# Side chains at an interface: a minibinder for a GCN5 family acetyltransferase

The target is a GCN5 family acetyltransferase from Youngiibacter: MKAMYTKNLMLREWTFNDAEALFDYARGPEIGPNAGWAPHRDLEESRRVIEMFRASEDEIYAMVLRETGKVVGSIGLHDRAPEGMQSAVRAKEIGYVLTRDMWGKGLVPEACARLIIHAFGDGLADEVWCGHYSFNGRSRSVVVKTGFRYVGTVRKTLDRLDGSEVDLLAYRMTRDDFEELRAVLAERAGIGL

The starting design is a 63-residue minibinder: MELDNRINFLEFPKGYTREEVERIVKEIIEENRKKGKKFNALIYEVDGSLSVAFYPKDYRPFF

Computed backbone of the complex, before any changes:
């Protein structure tokens, strides 16, 4: 995978040297559960998750803060639409997490904008999707600010967490939407300045 | 093998072929499906041997 840059971030391949940074944000009770998965139990689990990231056919990036060189989260471009959403075209889904001390700084919309430009600009997708669980208001703000449009809600069971039933709100950006938003997305990513 | 609600990792000794591992993986997925648990699997190589990550089919948010 080729590294991509935004104003504040480098999006690069995960490495095994990142295992401690992953464990630091994944061990806590707020990052994983808000994204529907249980906290990591130990450093070895985090290392094995990095093995999975590196072996995946999906594009899974470490979000690295350019100012400090620290890994602050993860963002991925997955080869699917959200479960329960069928697409007749090439669909990709964006998913992300960000360490708590970096919240409220516009980093996720910045990273999402860069990934959207990559997905459409490199001809990988005809649609890009993003979603959030109903209880996750922070992710709702990110999705809306990025420029996605609401499509529908799907009932889900959080099998990776506690088996509870929740609503997944699913949003989409079409290629036509992207072409209207191209300049705004470039500015948000800080690559058209 | 009964899988739990996390990402489950399984390492194979050297000498297992991908075809053999795929067969074992299919058996594990089917065993869990009969118990109402639906999984996907990713088979990958580490240091010349095969490893498997099992994750629930409704796996949605990214890490």
């Amino acid at each position: 995978m080729k590294a991509m840059y935004t104003k504040n971030l480098m999006l690069r391949e995960w490495t095994f040297n990142d295992a401690e940074a992953l464990f630091d944000y994944a061990r806590g009770p707020e990052i994983g559960p808000n994204a529907g998965w249980a906290p990591h139990r130990d450093l070895e689990e985090s290392r094995r998750v990095i093995e999975m990231f590196r072996a995946s056919e999906d594009e899974i990036y470490a979000m690295v803060l350019r100012e400090t060189g620290k890994v602050v989260g993860s963002i991925g471009l997955h080869d699917r639409a959200p479960e329960g959403m069928q697409s007749a075209v090439r669909a990709k889904e964006i998913g992300y997490v960000l360490t708590r001390d970096m919240w409220g700084k516009g980093l996720v919309p910045e990273a999402c904008a860069r990934l959207i430009i990559h997905a459409f600009g490199d001809g990988l997708a005809d649609e890009v999707w993003c979603g959030h669980y109903s209880f996750n208001g922070r992710s709702r703000s990110v999705v809306v600010k990025t420029g996605f449009r609401y499509v529908g809600t799907v009932r889900k069971t959080l099998d990776r967490l506690d088996g509870s039933e929740v609503d997944l709100l699913a949003y989409r950006m079409t290629r036509d939407d992207f072409e209207e938003l191209r300049a705004v997305l470039a500015e948000r990513a800080g690559i058209g300045l | 093998m009964e899988l739990d609600n996390r990402i489950n990792f399984l390492e194979f000794p050297k000498g297992y072929t991908r075809e053999e591992v795929e067969r074992i993986v299919k058996e594990i997925i089917e065993e869990n499906r009969k118990k109402g648990k639906k999984f996907n699997a990713l088979i990958y190589e580490v240091d010349g041997s095969l490893s498997v990550a099992f994750y629930p089919k409704d796996y949605r948010p990214f890490f």

The site on the target includes a helical stretch carrying Arg48, Val49, Glu51 and Met52, strands carrying His78, Glu93 and Gly95, and loops carrying Trp37 and Arg160. The binder faces it with three strands and several loop residues, including its C-terminal tail.

All structures and binding outcomes here come from computation, not measurement. Each design is built on, and compared with, the best one so far, called the reference.

## 1. R60P

The R60P variant is predicted to bind on par with the reference. In the binder's tail, Arg60 forms a salt bridge with target Glu93 and a hydrogen bond to the Gly131 backbone. Proline can make neither and instead rests against target Gly36, Trp37 and Arg160. The new packing may offset the lost polar bonds. The reference stays.

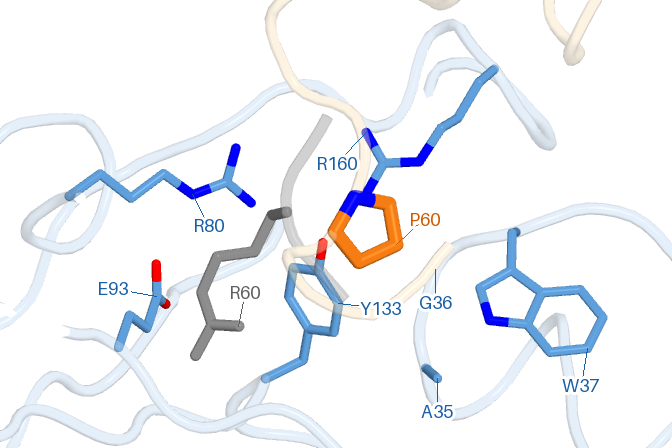
R60P near target Gly36, Trp37, Glu93 and Arg160, with the old side chain gray, the new one orange and target residues blue. Dashes in these pictures mark polar contacts in a single prediction; some don't hold up in repeat predictions, and the text doesn't count them.

## 2. F63A

Predicted binding for F63A is stronger than for the reference. The binder's terminal Phe63 lies against target Trp37 and Phe53, with a backbone hydrogen bond to Ser74. Alanine only grazes these residues. Lost contacts do not explain a gain, though a smaller residue may let the tail settle more comfortably. F63A is carried forward.

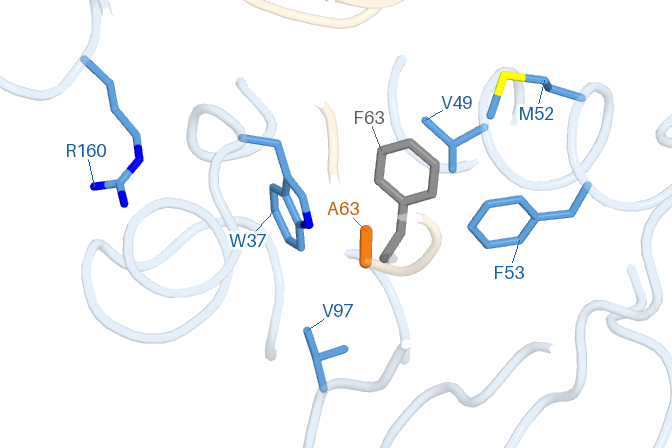
F63A near target Trp37, Met52 and Phe53.

## 3. F9R and F62A

Together, F9R and F62A are expected to weaken binding greatly. In the reference, binder Phe9, on the first strand, covers target Arg48 and Val49, while Phe62 in the tail meets target Ile60, His78 and Gly95. The variant has no reliable placement. Putting a positive charge beside Arg48 and removing a ring from the tail could each be responsible.

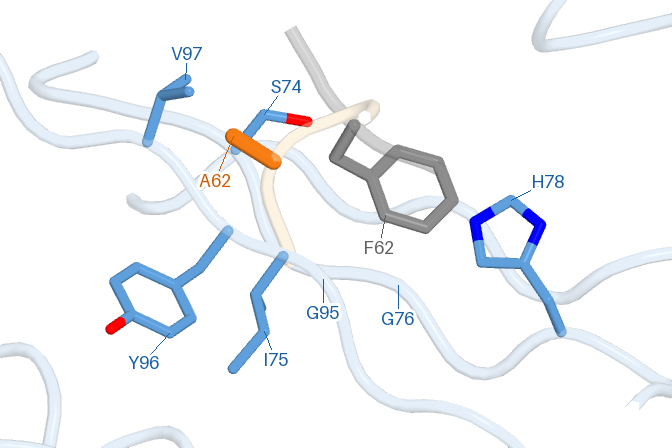
F62A laid onto the earlier design's pose, near target His78, Gly95 and Tyr96.

## 4. F9Y and R60H

The computed verdict on F9Y with R60H is sharply reduced binding. Tyrosine adds a hydroxyl to the binder ring beside target Val49, and histidine is poorly suited to replace arginine's salt bridge with target Glu93. The complex cannot be modelled with confidence. Design 1 tolerates losing that bridge, which casts suspicion on Tyr9, but histidine may carry its own cost.

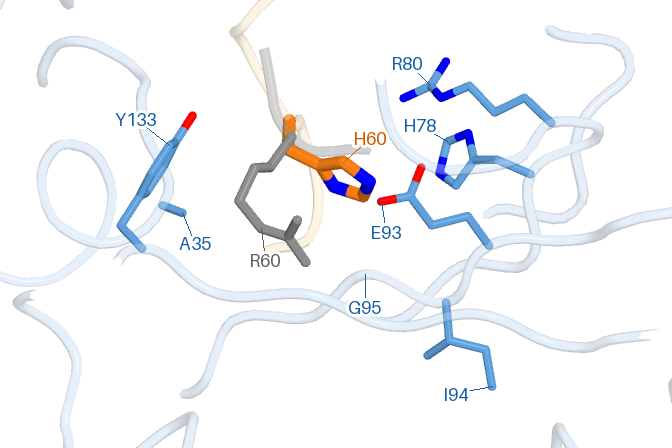
R60H laid onto the earlier design's pose, near target His78, Glu93 and Tyr133.

## 5. F9N and K37P

With F9N and K37P, the modelled bond with the target is much weaker than in the reference. Small, polar asparagine replaces the ring covering target Arg48 and Val49. Binder Lys37 has no steady target contact, but proline could strain its loop. No dependable pose emerges, and the two effects cannot be separated.

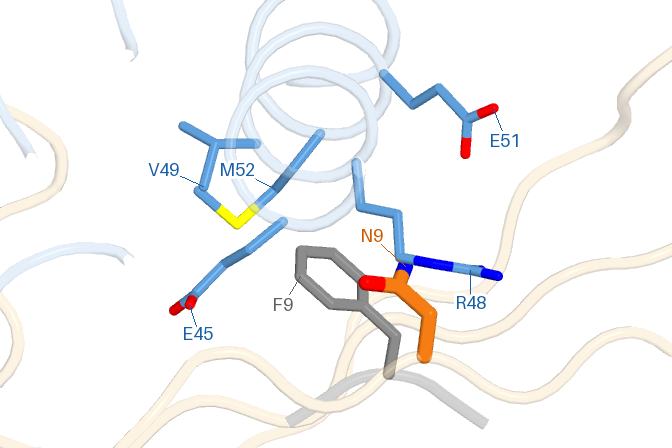
F9N near target Arg48, Val49 and Met52.

## 6. Y59E

The Y59E variant is predicted to bind more weakly than the reference. In the binder's tail, Tyr59 leans on target Trp37. Glutamate gives that up for a salt bridge with target Arg160, and binder Asp58 gains a backbone hydrogen bond to target Lys156. These polar bonds, which compete with water, apparently do not repay the loss of aromatic packing.

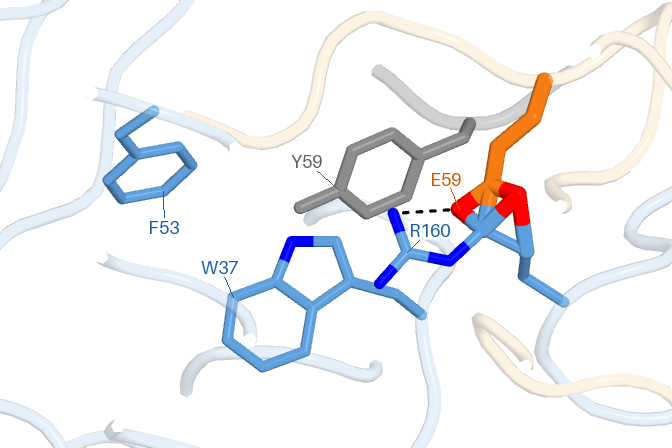
Y59E near target Trp37 and Arg160.

## 7. F62E

Predicted binding for F62E is far weaker than for the reference, with no trustworthy pose. This time the binder ring against target Ile60, His78 and Gly95 is changed alone. Glutamate offers less nonpolar surface and is costly to strip of water, so this spot probably needs a large hydrophobic group.

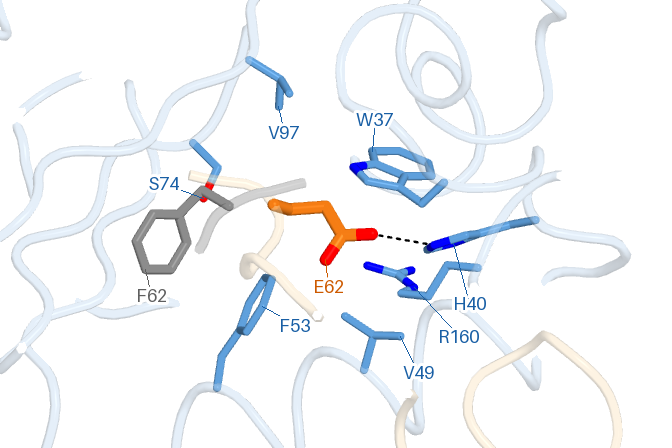
F62E near target Trp37, Phe53 and Val97.

## 8. A53V

A53V is expected to weaken binding severely. Binder Ala53, on the third strand, touches target Met52. Valine is also nonpolar and generally suits strands, yet the variant finds no convincing position on the target. Its extra methyl groups probably crowd a close fit.

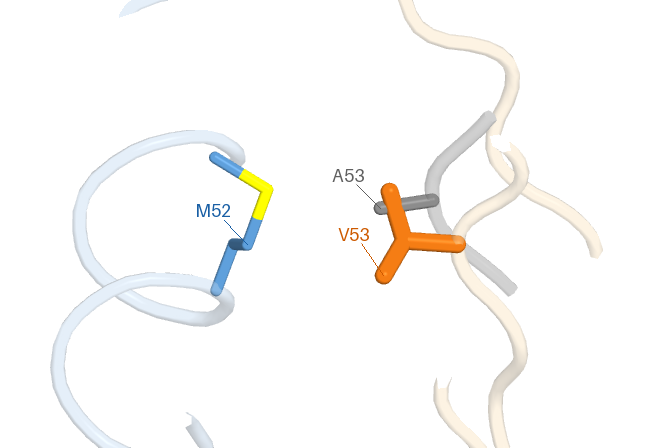
A53V beside target Met52.

## 9. Y59F and R60P

The computed verdict on Y59F with R60P is improved binding. Binder Phe59 keeps tyrosine's contact with target Trp37 and adds Arg160. Pro60 trades arginine's bonds to target Glu93 and Gly131 for a seat against Ala35 and Gly36. Elsewhere, binder Tyr44 loses its hydrogen bond to target Glu51, and binder Glu11 comes near target Glu44.

A less polar, stiffer tail may suit this loop. R60P alone is neutral on the starting design and Y59F is untested alone, so neither takes sole credit. Both are carried forward.

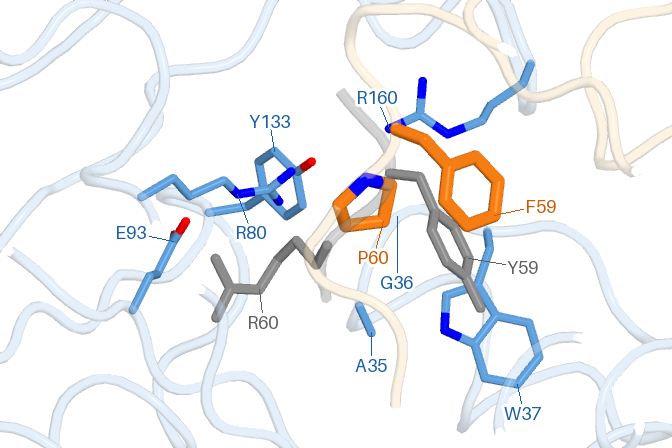
Y59F and R60P near target Ala35, Gly36, Trp37 and Arg160.

## 10. P61M

In the P61M variant, the modelled bond with the target is much weaker than in the reference. Binder Pro61 fits against target His78, Glu93 and Gly95, whereas methionine retains only Gly95. Binder Phe62 also loses its backbone hydrogen bond to His78. Proline's ring restricts the backbone, so it may be holding its neighbors in place.

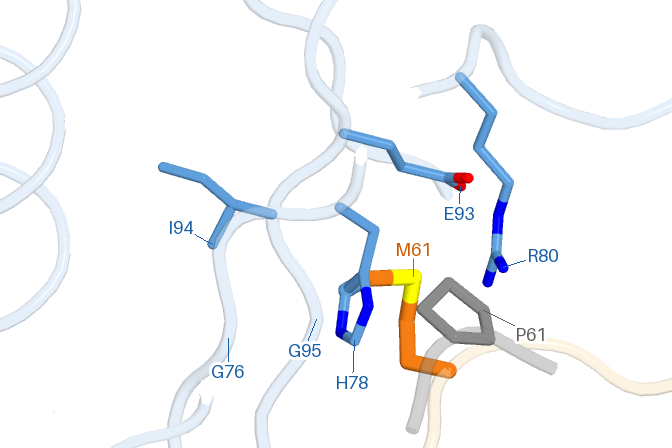
P61M near target His78, Glu93 and Gly95.

## 11. F59V

The F59V variant is predicted to bind far more weakly than the reference. Binder Phe59 contacts target Trp37 and Arg160, whose flat groups suit an aromatic partner. With valine, the binder's placement becomes uncertain. Taken with Y59E, this suggests that the position needs a ring's shape and reach, beyond simple hydrophobicity.

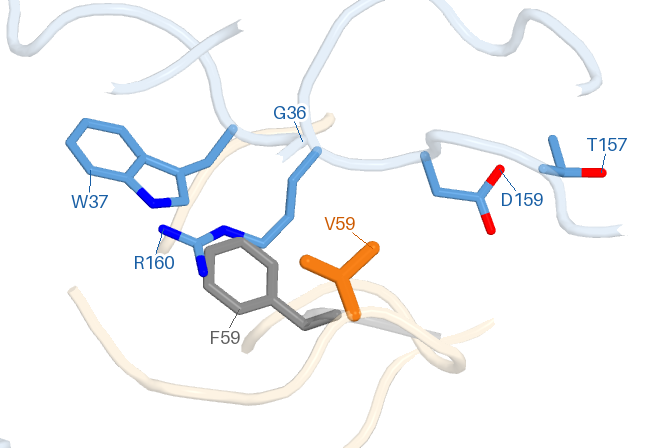
F59V near target Trp37 and Arg160.

## 12. E11D and P61M

Predicted binding for E11D with P61M is about level with the reference. On the binder's first strand, Asp11 keeps glutamate's salt bridge to target Arg48 and avoids target Glu44. Met61 gives up proline's close fit and only brushes target Ile60, His78 and Arg80, as the binder shifts position. Since P61M alone is very costly, Asp11 appears to compensate, perhaps through that shift. The reference stays.

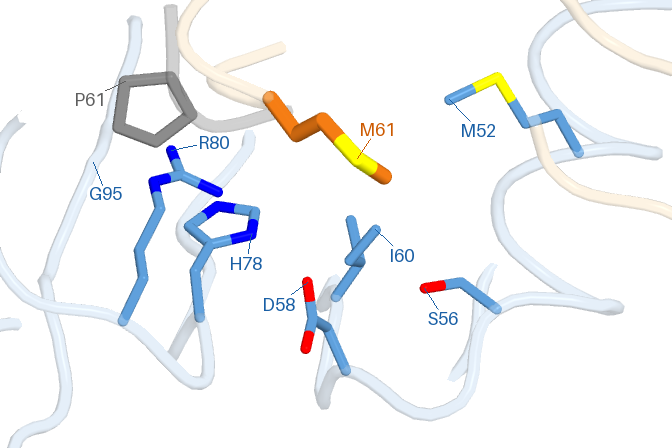
P61M near target Ile60, His78 and Arg80.

## 13. P61M and F62L

Together, P61M and F62L are expected to weaken binding greatly. The binder shifts, and Met61 moves from proline's site to target Ile60. In the reference, binder Phe62 contacts target Met52, Phe53 and Ile60 and hydrogen-bonds through its backbone to His78. Leu62 merely skims target Trp37 and Arg160. P61M alone also costs heavily, so leucine's share is unclear.

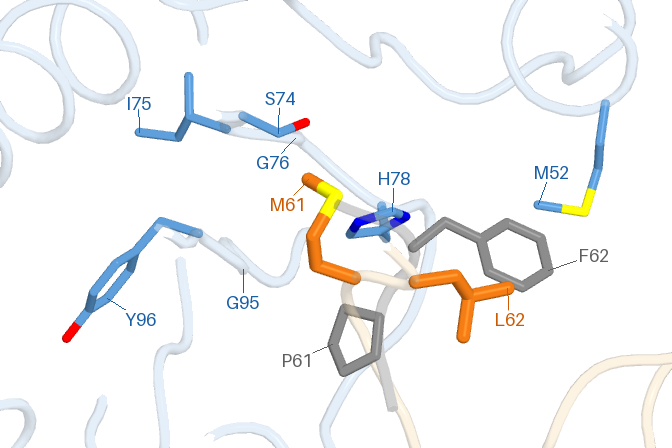
P61M and F62L near target Met52, His78 and Gly95.

## 14. P61K

The computed verdict on P61K is sharply reduced binding. Lysine might seem a good partner for target Glu93, but it forms no salt bridge and has only glancing contact with Trp37, Arg80, Gly95 and Gly131. Binder Phe62 again loses its backbone bond to target His78. Like methionine, this long, flexible residue seems unable to reproduce proline's compact fit.

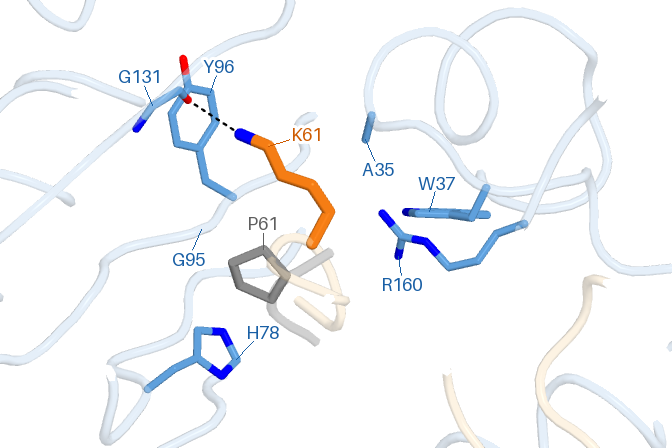
P61K near target Trp37, His78 and Gly95.

## 15. N5F and Y44M

With N5F and Y44M, the modelled bond with the target is far weaker than in the reference. Binder Asn5, in a loop, touches target Arg160, and binder Tyr44, on the second strand, lies across target Glu51 and Ala55. The variant yields no credible pose. Either the added bulk at position 5 or the lost ring at 44 could be the cause.

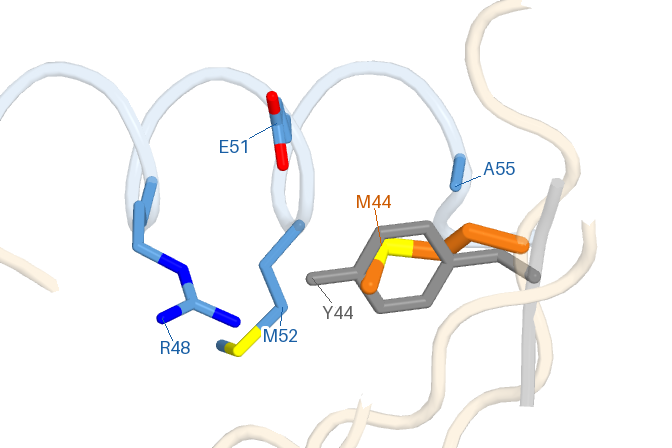
Y44M near target Glu51, Met52 and Ala55.

## 16. E11D

The E11D variant is predicted to bind more strongly than the reference. Shorter by a methylene group, binder Asp11 gives up glutamate's packing against target Arg48 but keeps the salt bridge, and it no longer approaches target Glu44. Relief of like-charge repulsion is a plausible reason. Binder Tyr44 also regains its hydrogen bond to target Glu51, although that bond returns in weaker variants too. E11D is carried forward.

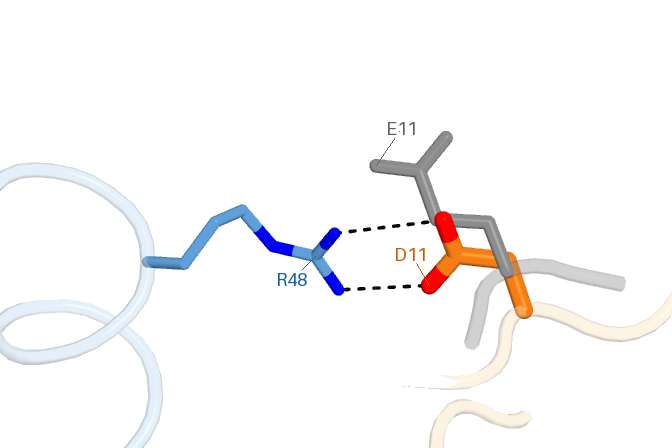
E11D beside target Arg48.

## 17. F9I

Predicted binding for F9I is much weaker than for the reference. Binder Phe9 spans target Arg48, Val49 and Met52, while isoleucine reaches only Arg48. In the tail, binder Phe62 loses its contact with Met52 and its backbone bond to His78. This single substitution suggests that phenylalanine's broad, nonpolar face matters, consistent with the paired changes at position 9.

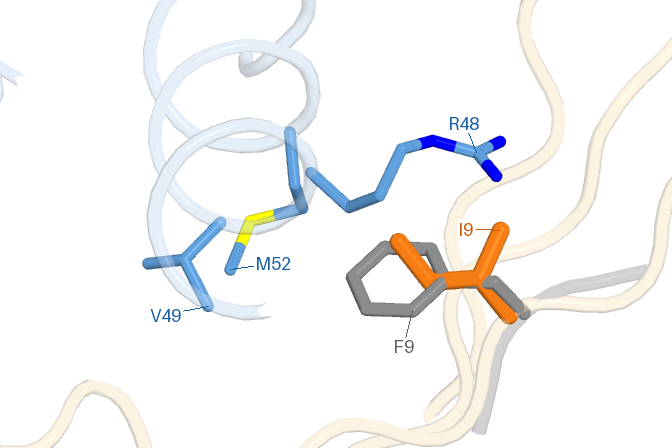
F9I near target Arg48, Val49 and Met52.

## 18. D11E and F59K

Together, D11E and F59K are expected to weaken binding greatly. Binder Glu11 keeps the salt bridge with target Arg48 but reverses a favorable substitution. Lys59 abandons the ring's place on target Trp37 to hydrogen-bond with Tyr133, and binder Pro60 leaves target Ala35 and Gly36. Both substitutions probably contribute.

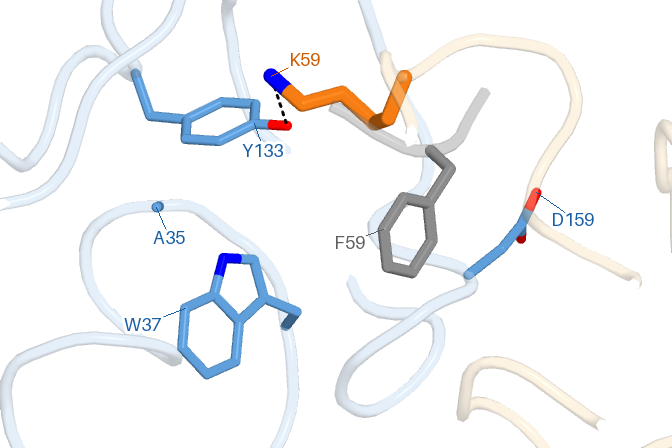
F59K near target Ala35, Trp37 and Tyr133.

## What the target wants

The best binder overall is design 16, which carries E11D, Y59F, R60P and F63A. Its interface is modelled with confidence, and it is predicted to bind far better than the starting design.

Its sequence is: MELDNRINFLDFPKGYTREEVERIVKEIIEENRKKGKKFNALIYEVDGSLSVAFYPKDFPPFA

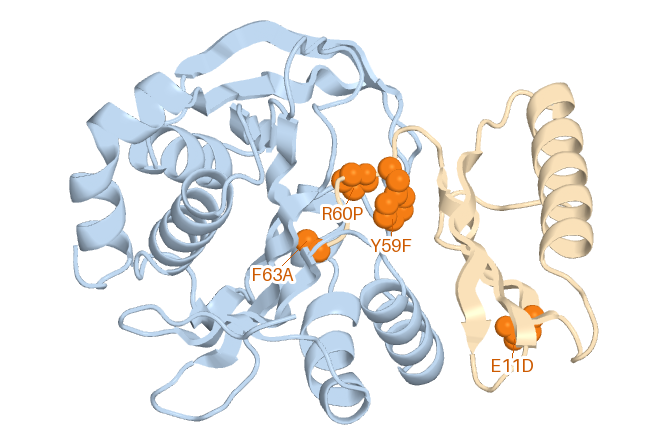
The final complex, with the target pale blue, the binder pale orange and side chains that differ from the start as orange spheres.

Against the target's helix, the predictions favor phenylalanine at binder position 9 to cover Arg48, Val49 and Met52, a small alanine at 53 beside Met52, and a short acid at 11 to pair with Arg48. Binder Tyr44 on target Glu51 and binder Arg6 on target Glu45 also contribute contacts, though neither is tested alone.

In the binder's tail, they favor an aromatic ring at 59 against target Trp37, proline at 61 against His78, Glu93 and Gly95, and phenylalanine at 62 among Met52, Phe53, Ile60 and His78. Proline suits position 60 when paired with Phe59, and alanine is preferred to phenylalanine at 63.

The predictions argue against swapping the rings at 9, 59 and 62 for charged or smaller side chains, enlarging Ala53, or placing a long, flexible residue at 61. On this surface, a close fit generally appears to be worth more than an added salt bridge or hydrogen bond.